# Substitutions in a minibinder against holo-ACP synthase

The target was holo-ACP synthase from an unclassified Spiroplasma.

Target sequence: MNITNSKKMAVGVDIVENKRVKLRDRFIKRILSNNELNIFLMLLTKKRKIEFLAGRWACKEAIYKVVSKNFEFANIDIGYDENGTPIVQTKGLEAISVSISHEKKYTIAIAIL

Starting binder sequence: GEFYRLNDEFYRVADEFYRAVDENRSNEEIYDLVVEAARTLARMIDVANRTRGPEAPEIVRLVYEAAYKLVAMMDLAKRVIRENRRRAAQ

In silico complex, binder last:
């Protein structure tokens, strides 16, 4: 364990298998912020809902690997910039860059600080 | 050591990804290579987080280079897959 302030630049990667994502209310509320839940509820199809939830889950797992303390995923708010690119809007975490991609089987997220 | 072998593996997978794109392989094959690269990078990060000593700064730099490469691969895969689907719909 390193207790000095000698901090490496932090990168986190997470991969979610989409079929493992279930649309259970308790799980959704544990992962999504209030803003993200509003977006999620407006999505028209189950496929889009699963993709969104998988993306946010993978992204928050990647962020968790970057941040040195515990947090609840629902307290992390990931929005979009003017180009539609995901950005971390949570105060104190804005410097973390994230990227998310989706395909039929897998969702990949990377967080770079 | 183990880190440099993983770094070599990451770039070998990246090279195969670009060949798969150039050869217009299936969307599944193209994306599976991005997934493989992502898994390799995850292992590189794990090794880098456990590394102390004079090699640590170089290893951290190499992780960031691979991370930005993975982001570029993810972006290209998204564009290629979207275009392939658009052409199939015509």
């Amino acid at each position: 364990m390193n207790i000095t302030n000698s901090k490496k630049m932090a990168v986190g990667v997470d991969i979610v298998e989409n079929k493992r994502v279930k649309l259970r209310d308790r799980f959704i509320k544990r992962i999504l912020s209030n803003n993200e839940l509003n977006i999620f509820l407006m999505l028209l199809t189950k496929k889009r809902k699963i993709e969104f939830l998988a993306g946010r889950w993978a992204c928050k797992e990647a962020i968790y690997k970057v941040v040195s303390k515990n947090f609840e995923f629902a307290n992390i708010d990931i929005g979009y910039d003017e180009n539609g690119t995901p950005i971390v809007q949570t105060k104190g975490l804005e410097a973390i860059s994230v990227s998310i991609s989706h395909e039929k089987k897998y969702t990949i997220a990377i967080a770079i600080l | 050591g183990e880190f440099y072998r993983l770094n070599d593996e990451f770039y070998r997978v990246a090279d195969e990804f670009y060949r798969a794109v150039d050869e217009n392989r299936s969307n599944e094959e193209i994306y599976d290579l991005v997934v493989e690269a992502a898994r390799t990078l995850a292992r590189m990060i794990d090794v880098a987080n456990r590394t102390r000593g004079p090699e640590a700064p170089e290893i951290v730099r190499l992780v960031y280079e691979a991370a930005y490469k993975l982001v570029a691969m993810m972006d290209l895969a998204k564009r290629v897959i979207r275009e392939n689907r658009r052409r199939a719909a015509q």

All structures and binding outcomes described here were computed predictions rather than measurements.

## 1. V60T

With V60T, the binder's predicted hold on the target was essentially unchanged. Threonine, close to valine in size, lay against target Met9 from the same spot on helix 3. The starting design remained the parent sequence.

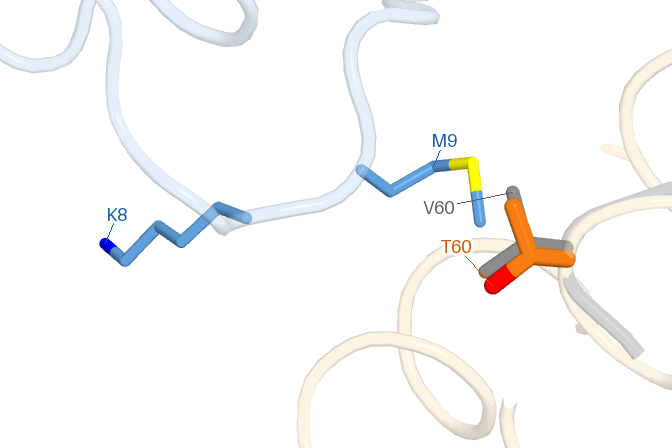
V60T beside target Lys8 and Met9, with the old side chain gray, the new one orange and target residues blue. Throughout, dashed lines are the polar contacts of just the one model drawn; the description keeps to bonds found in a majority of the models.

## 2. Y31R and Y64R

The modelled grip of the Y31R and Y64R variant loosened greatly. On helix 2, Tyr31 had hydrogen-bonded to target Ser101 and Tyr106 and rested against His102, Glu103 and Ile108; arginine kept only Glu103. On helix 3, Arg64 traded target Met9, Ala10, Val11 and Ile112 for a hydrogen bond to the Leu113 backbone. Lost aromatic packing probably hurt, though the two sites could not be separated.

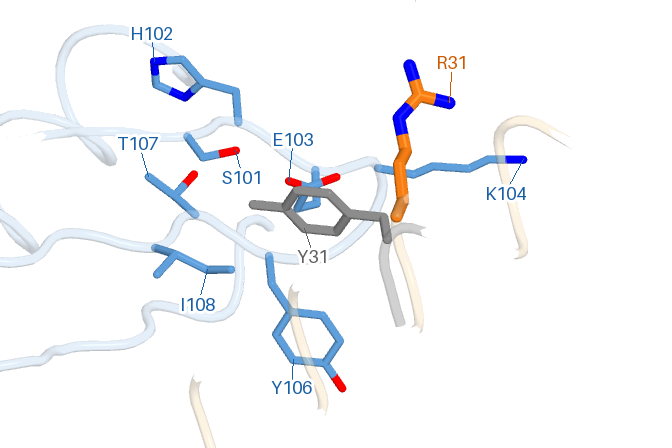
Y31R against target Ser101 through Lys104 and Tyr106 through Ile108.

## 3. E28R and T51S

After E28R and T51S, the binder was predicted to hold on more loosely than the parent sequence. Glu28 on helix 2 had formed a salt bridge with target Lys105, and arginine put a like charge there instead. Loop position 51 made no lasting contact either way, so the charge reversal seemed the likelier cause.

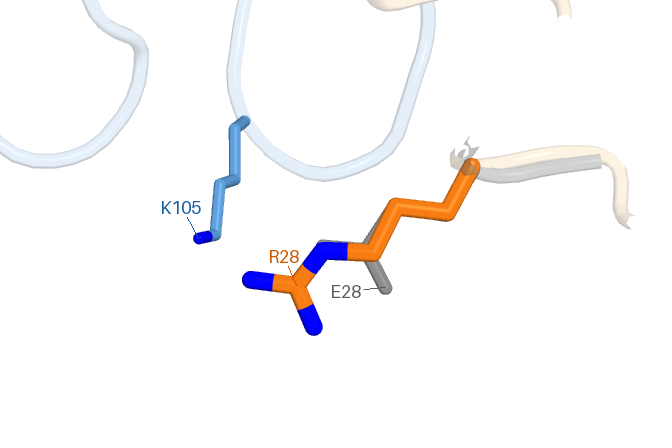
E28R beside target Lys105.

## 4. N49E and V60A

The computed outcome of N49E and V60A for target engagement was an improvement. Asn49 on helix 2 had only grazed target Lys8, whereas glutamate lay against Lys8 and Met9 and hydrogen-bonded to the Met9 backbone. Ala60 still met Met9, while binder Tyr31 lost its bond to target Tyr106. A longer, acidic side chain plausibly suited this lysine-rich stretch, but neither substitution was tested alone. Both entered the parent sequence.

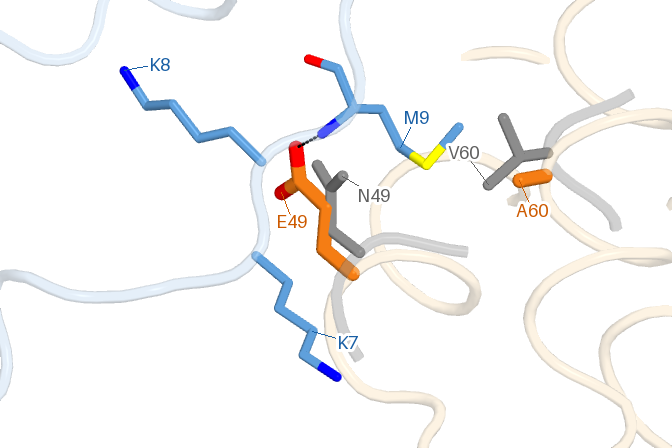
N49E and V60A near target Lys7, Lys8 and Met9.

## 5. L70F

With L70F, the predicted hold stayed about the same. Leu70 on helix 3 had brushed target Val13 and Ile110, and the larger ring reached Ile108. Binder Lys78 gained target Ser101, but binder Met74 lost target Ile110, perhaps an even exchange. Leucine stayed.

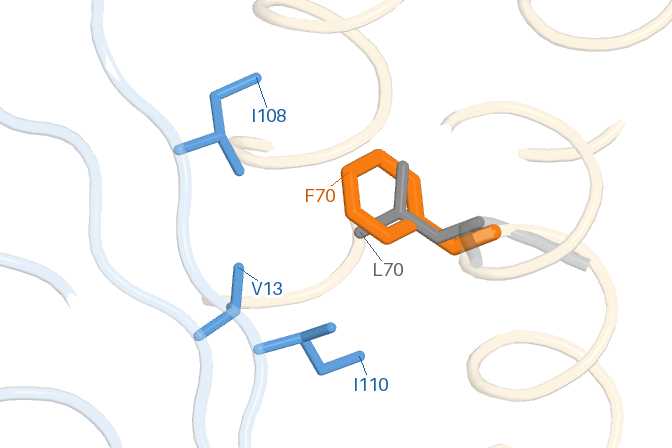
L70F among target Val13, Ile108 and Ile110.

## 6. V34A and E49N

The grip of the V34A and E49N variant loosened in the prediction. Ala34 on helix 2 scarcely reached target Ile108, where valine had packed. Asn49 kept the bond to the backbone of target Met9 but no longer lay against that residue. Either shortening could have contributed, and the pair was dropped.

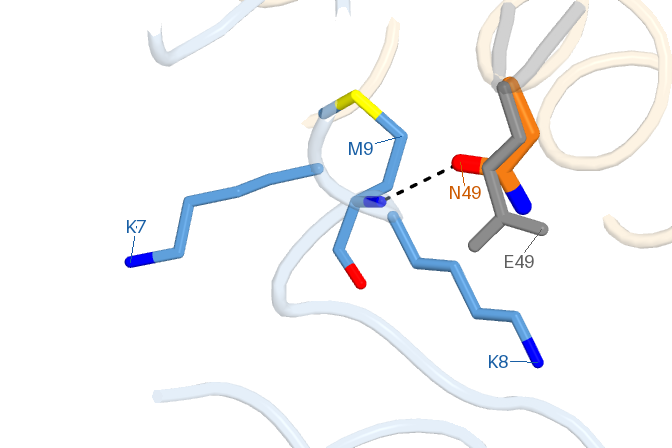
E49N beside target Lys7, Lys8 and Met9.

## 7. E49R and I81M

After E49R and I81M, the modelled binder held on far more loosely than the parent sequence, and it shifted on the target. Arg49 left target Lys8 and bonded to the backbones of Val11 and Lys65 instead of Met9. Met81 on helix 3 made fuller contact with target Glu103, but binder Tyr31, Val35 and Ala48 each lost some packing. A positive charge near the target's lysines may have driven the shift.

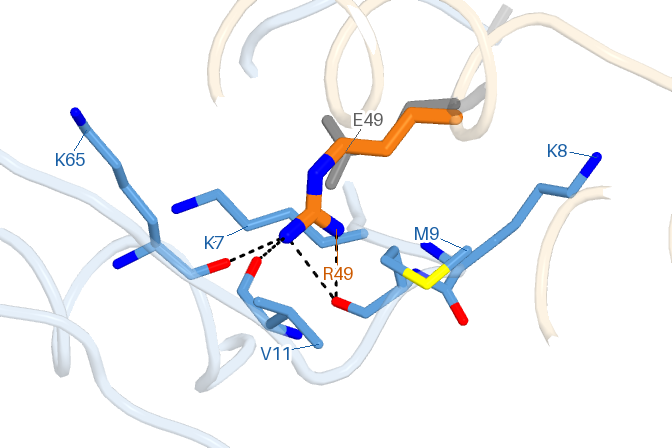
E49R with target Lys7, Lys8, Met9, Val11 and Lys65.

## 8. A38N and R52E

A38N and R52E brought no real change in predicted engagement. Asn38 on helix 2 kept target Ile15 and Ile108 and added Val13, while neighboring binder Val35 lost both isoleucines. In the binder's loop, Glu52 gave up a glancing contact with target Lys7. Packing seemed merely redistributed, and neither substitution was kept.

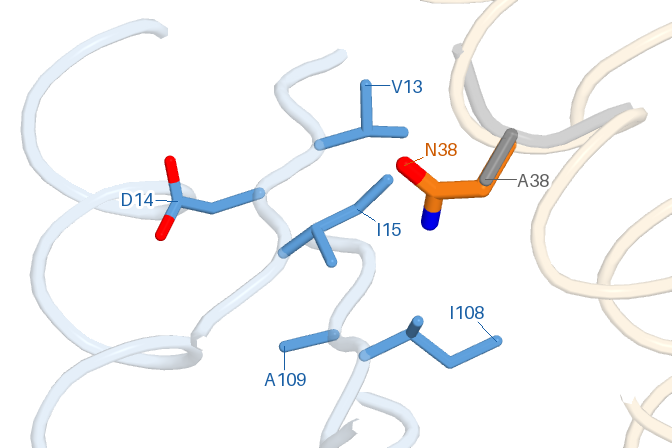
A38N among target Val13, Asp14, Ile15, Ile108 and Ala109.

## 9. A60Y and Y64F

With A60Y and Y64F, the computed hold loosened. Tyr60 touched target Met9 as alanine had. Phe64 preserved the old packing and added target Ile112 but, lacking a hydroxyl, lost the bond to the Ala10 backbone. That loss or the extra bulk at position 60 could have been responsible.

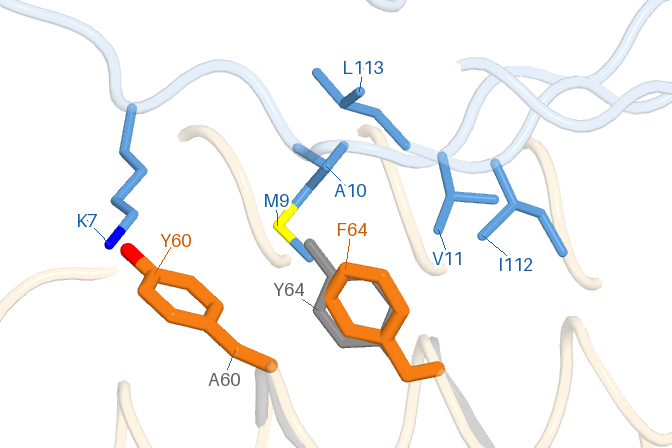
Y64F and A60Y near target Met9, Ala10, Val11 and Ile112.

## 10. Y64F

The predicted grip of the Y64F variant loosened sharply. Again the ring covered target Met9, Ala10, Val11 and Ile112 without the Ala10 hydrogen bond. For a ring seated this way, the hydroxyl apparently mattered. The milder loss in the previous variant suggested that Tyr60 had partly compensated, though its contacts did not show how.

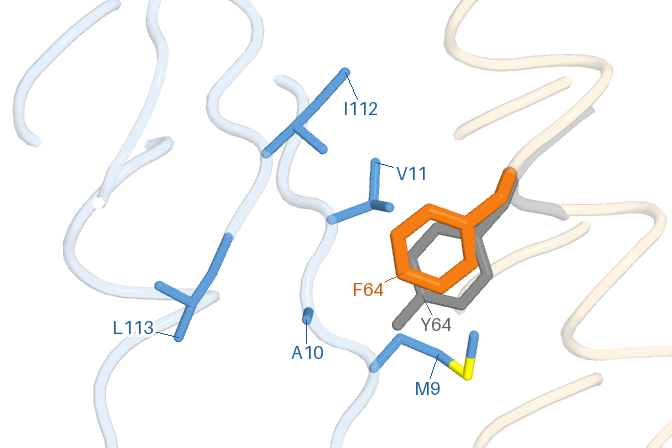
Y64F with target Met9, Ala10, Val11, Ile112 and Leu113.

## 11. Y31H and L41F

After Y31H and L41F, the binder was expected to hold on about as tightly as the parent sequence. His31, also flat and aromatic, retained tyrosine's packing and its bond to the side chain of target Ser101, though not to the backbone. Phe41 on helix 2 extended from target Val13 to Val11, which binder Ala67 ceased to touch. Neither was carried forward.

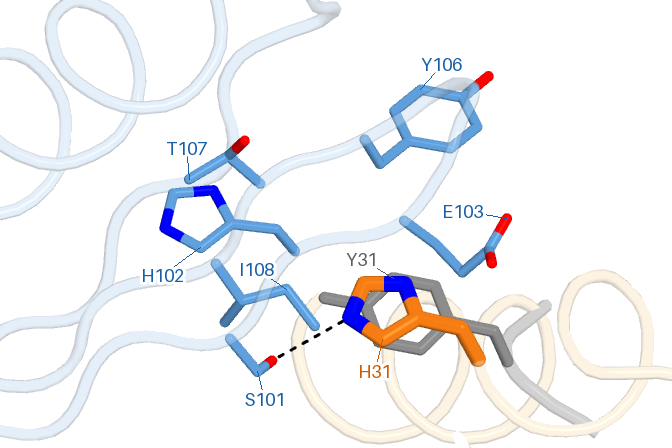
Y31H against target Ser101, His102, Glu103, Tyr106 and Ile108.

## 12. E28D and V63M

The outcome of E28D and V63M was a large loss of predicted engagement. Asp28 kept the negative charge but lost the salt bridge to target Lys105, presumably for want of reach. Met63 on helix 3 added target Val11 to its Met9 contact, while binder Tyr31 and Val35 lost some packing. The shorter acid was a natural suspect, although methionine's bulk could also have interfered.

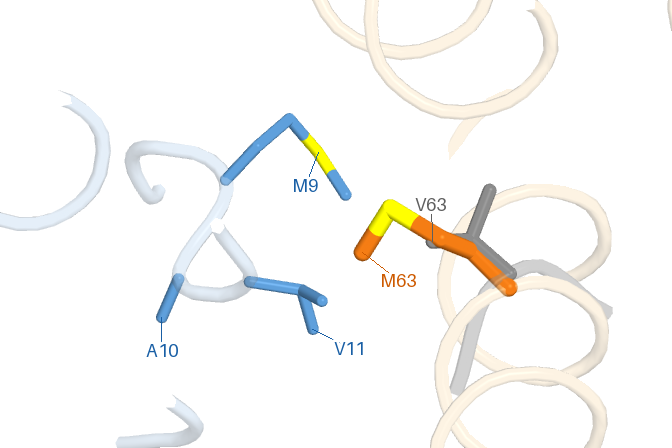
V63M beside target Met9, Ala10 and Val11.

## 13. Y31F

With Y31F, the modelled hold tightened. Phenylalanine gave up the hydrogen bonds to target Ser101 yet still nestled against Ser101, His102, Glu103, Tyr106 and Ile108. The ring thus seemed to do the work, and the hydroxyl's bonds may not have repaid the cost of removing it from water. Phe31 joined the parent sequence.

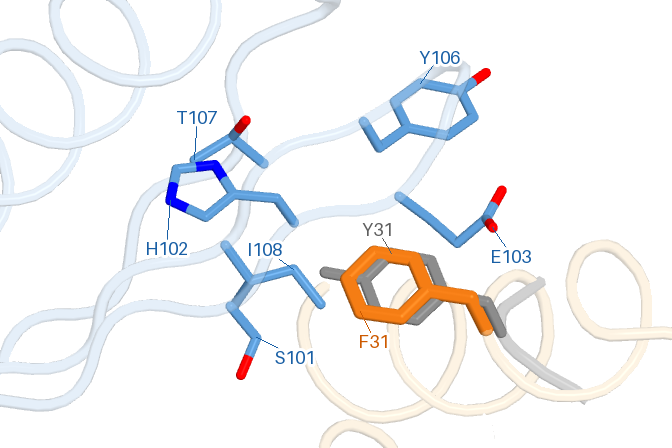
Y31F against target Ser101, His102, Glu103, Tyr106 and Ile108.

## 14. F31M and R50K

The computed grip of the F31M and R50K variant loosened. Of the ring's target partners, Met31 kept only Glu103, and binder Val35 slipped off target Ile15. Position 50 on helix 2 had no persistent contact before or after, suggesting that a flexible hydrophobic chain replaced the ring poorly.

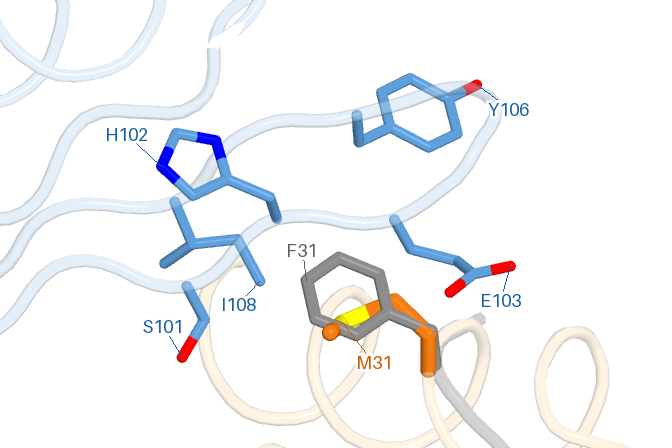
F31M with target Ser101, His102, Glu103, Tyr106 and Ile108.

## 15. F31Y and V35M

After F31Y and V35M, the binder was predicted to hold on much more loosely than the parent sequence. Tyr31 bonded to the backbones of target Ser101 and Tyr106, and Met35 on helix 2 kept valine's partners, target Ile15, Tyr106 and Ile108. However, binder Glu28 lost its salt bridge, and Val34 and Ala38 lost packing. Methionine may have crowded the helix, compounding the return to tyrosine.

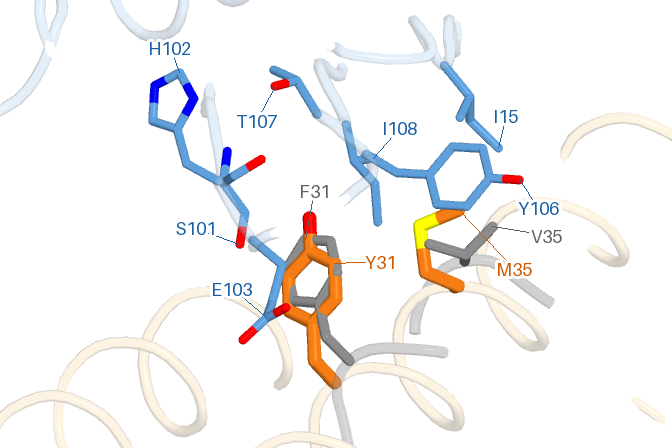
F31Y and V35M near target Ile15, Ser101, Tyr106 and Ile108.

## 16. E49M and A67D

For modelled engagement, E49M and A67D meant a large loss. Met49 stayed against target Lys8 and Met9 but lacked the backbone hydrogen bond. Asp67 on helix 3 met target Val11, as alanine had, and also Ile112, while binder Tyr64 lost Val11. Pressing a charge against hydrophobic residues was probably costly, though its share was not isolated.

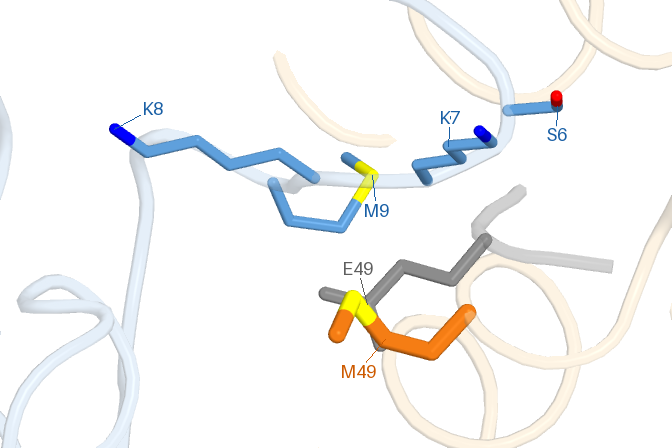
E49M beside target Ser6, Lys7, Lys8 and Met9.

## 17. R52Q and Y64W

With R52Q and Y64W, the predicted hold was little changed. Gln52 lost arginine's hydrogen bonds to the backbones of target Thr4 and Asn5. Trp64 gave up target Met9, Ala10 and Val11, hydrogen bond included, and merely skimmed Ile112. The contacts did not explain why this was tolerated. The parent sequence stood.

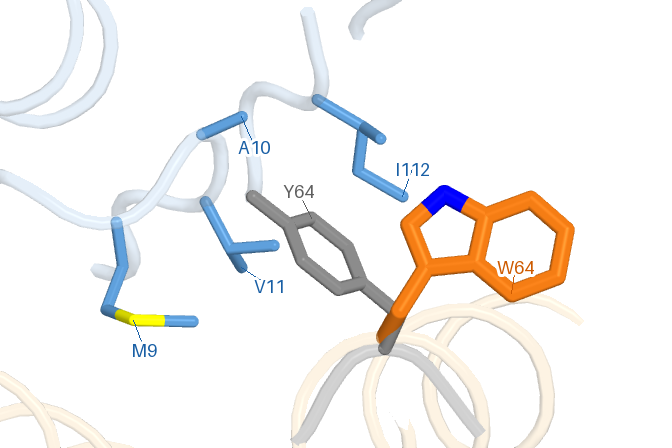
Y64W with target Met9, Ala10, Val11 and Ile112.

## 18. R39F

The grip of the R39F variant was computed to loosen. Both side chains at this helix 2 position leaned on target Ile15, but with phenylalanine present, binder Val35 no longer did. The rigid ring may have displaced its neighbor without adding a contact.

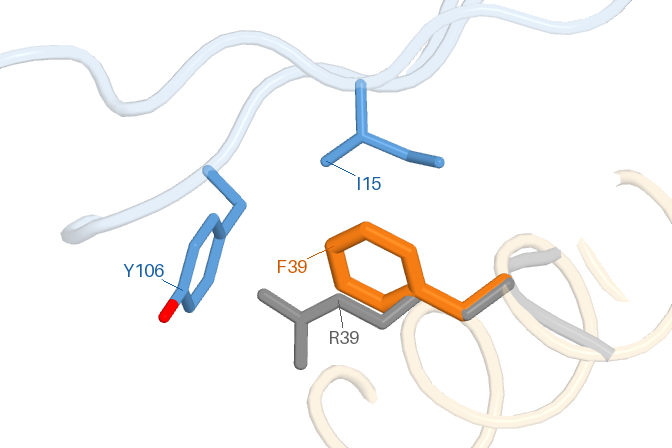
R39F beside target Ile15 and Tyr106.

## 19. V34A and A42Q

After V34A and A42Q, the modelled binder held on more tightly than the parent sequence. Ala42 on helix 2 had hardly reached target Val13; glutamine lay against it and hydrogen-bonded to its backbone, and binder Leu41 also regained it. Ala34 again largely withdrew from target Ile108. Since V34A had earlier accompanied a loss, Gln42 was the likelier contributor, though untested alone. Both were kept.

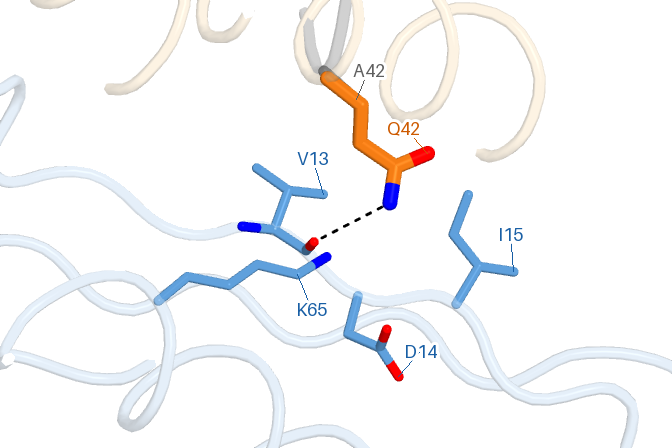
A42Q with target Val13, Asp14, Ile15 and Lys65.

## The final design and what the target favored

The best design carried Y31F, V34A, A42Q, N49E and V60A. It was predicted to bind far better than the starting design, with a confidently modelled interface.

Final binder sequence: GEFYRLNDEFYRVADEFYRAVDENRSNEEIFDLAVEAARTLQRMIDVAERTRGPEAPEIARLVYEAAYKLVAMMDLAKRVIRENRRRAAQ

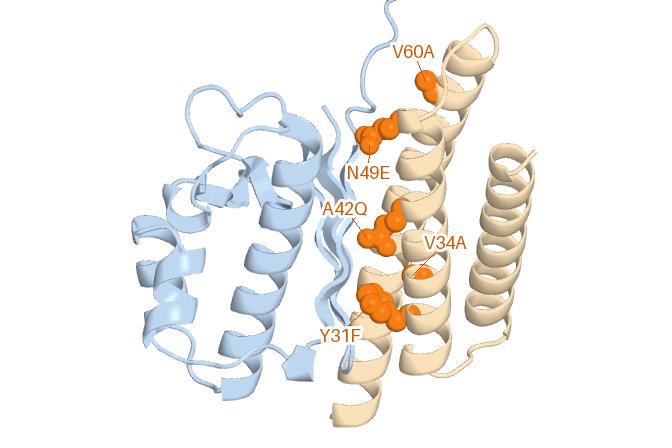
The final complex, with the target pale blue, the binder pale orange and side chains that differ from the start as orange spheres.

The predictions favored a mostly hydrophobic face on binder helices 2 and 3, with Val35, Ala38, Leu41, Ile45, Ala67, Val71 and Met74 covering target Met9, Val11, Val13, Ile15, Ile108 and Ile110. Binder position 31 did best with an aromatic ring, especially phenylalanine.

Around that face, they favored polar side chains with enough reach: binder Glu28 for target Lys105, binder Gln42 for the backbone of target Val13, and binder Glu49 beside target Met9, although its hydrogen bond was absent from the final model. At binder position 64, tyrosine clearly beat phenylalanine, while tryptophan was tolerated in a paired variant.

The predictions argued directly against phenylalanine at binder positions 39 and 64. Less certainly, because these came in pairs, they disfavored arginine at 28, 31, 49 or 64, aspartate at 28 or 67, and methionine at 31, 35 or 49.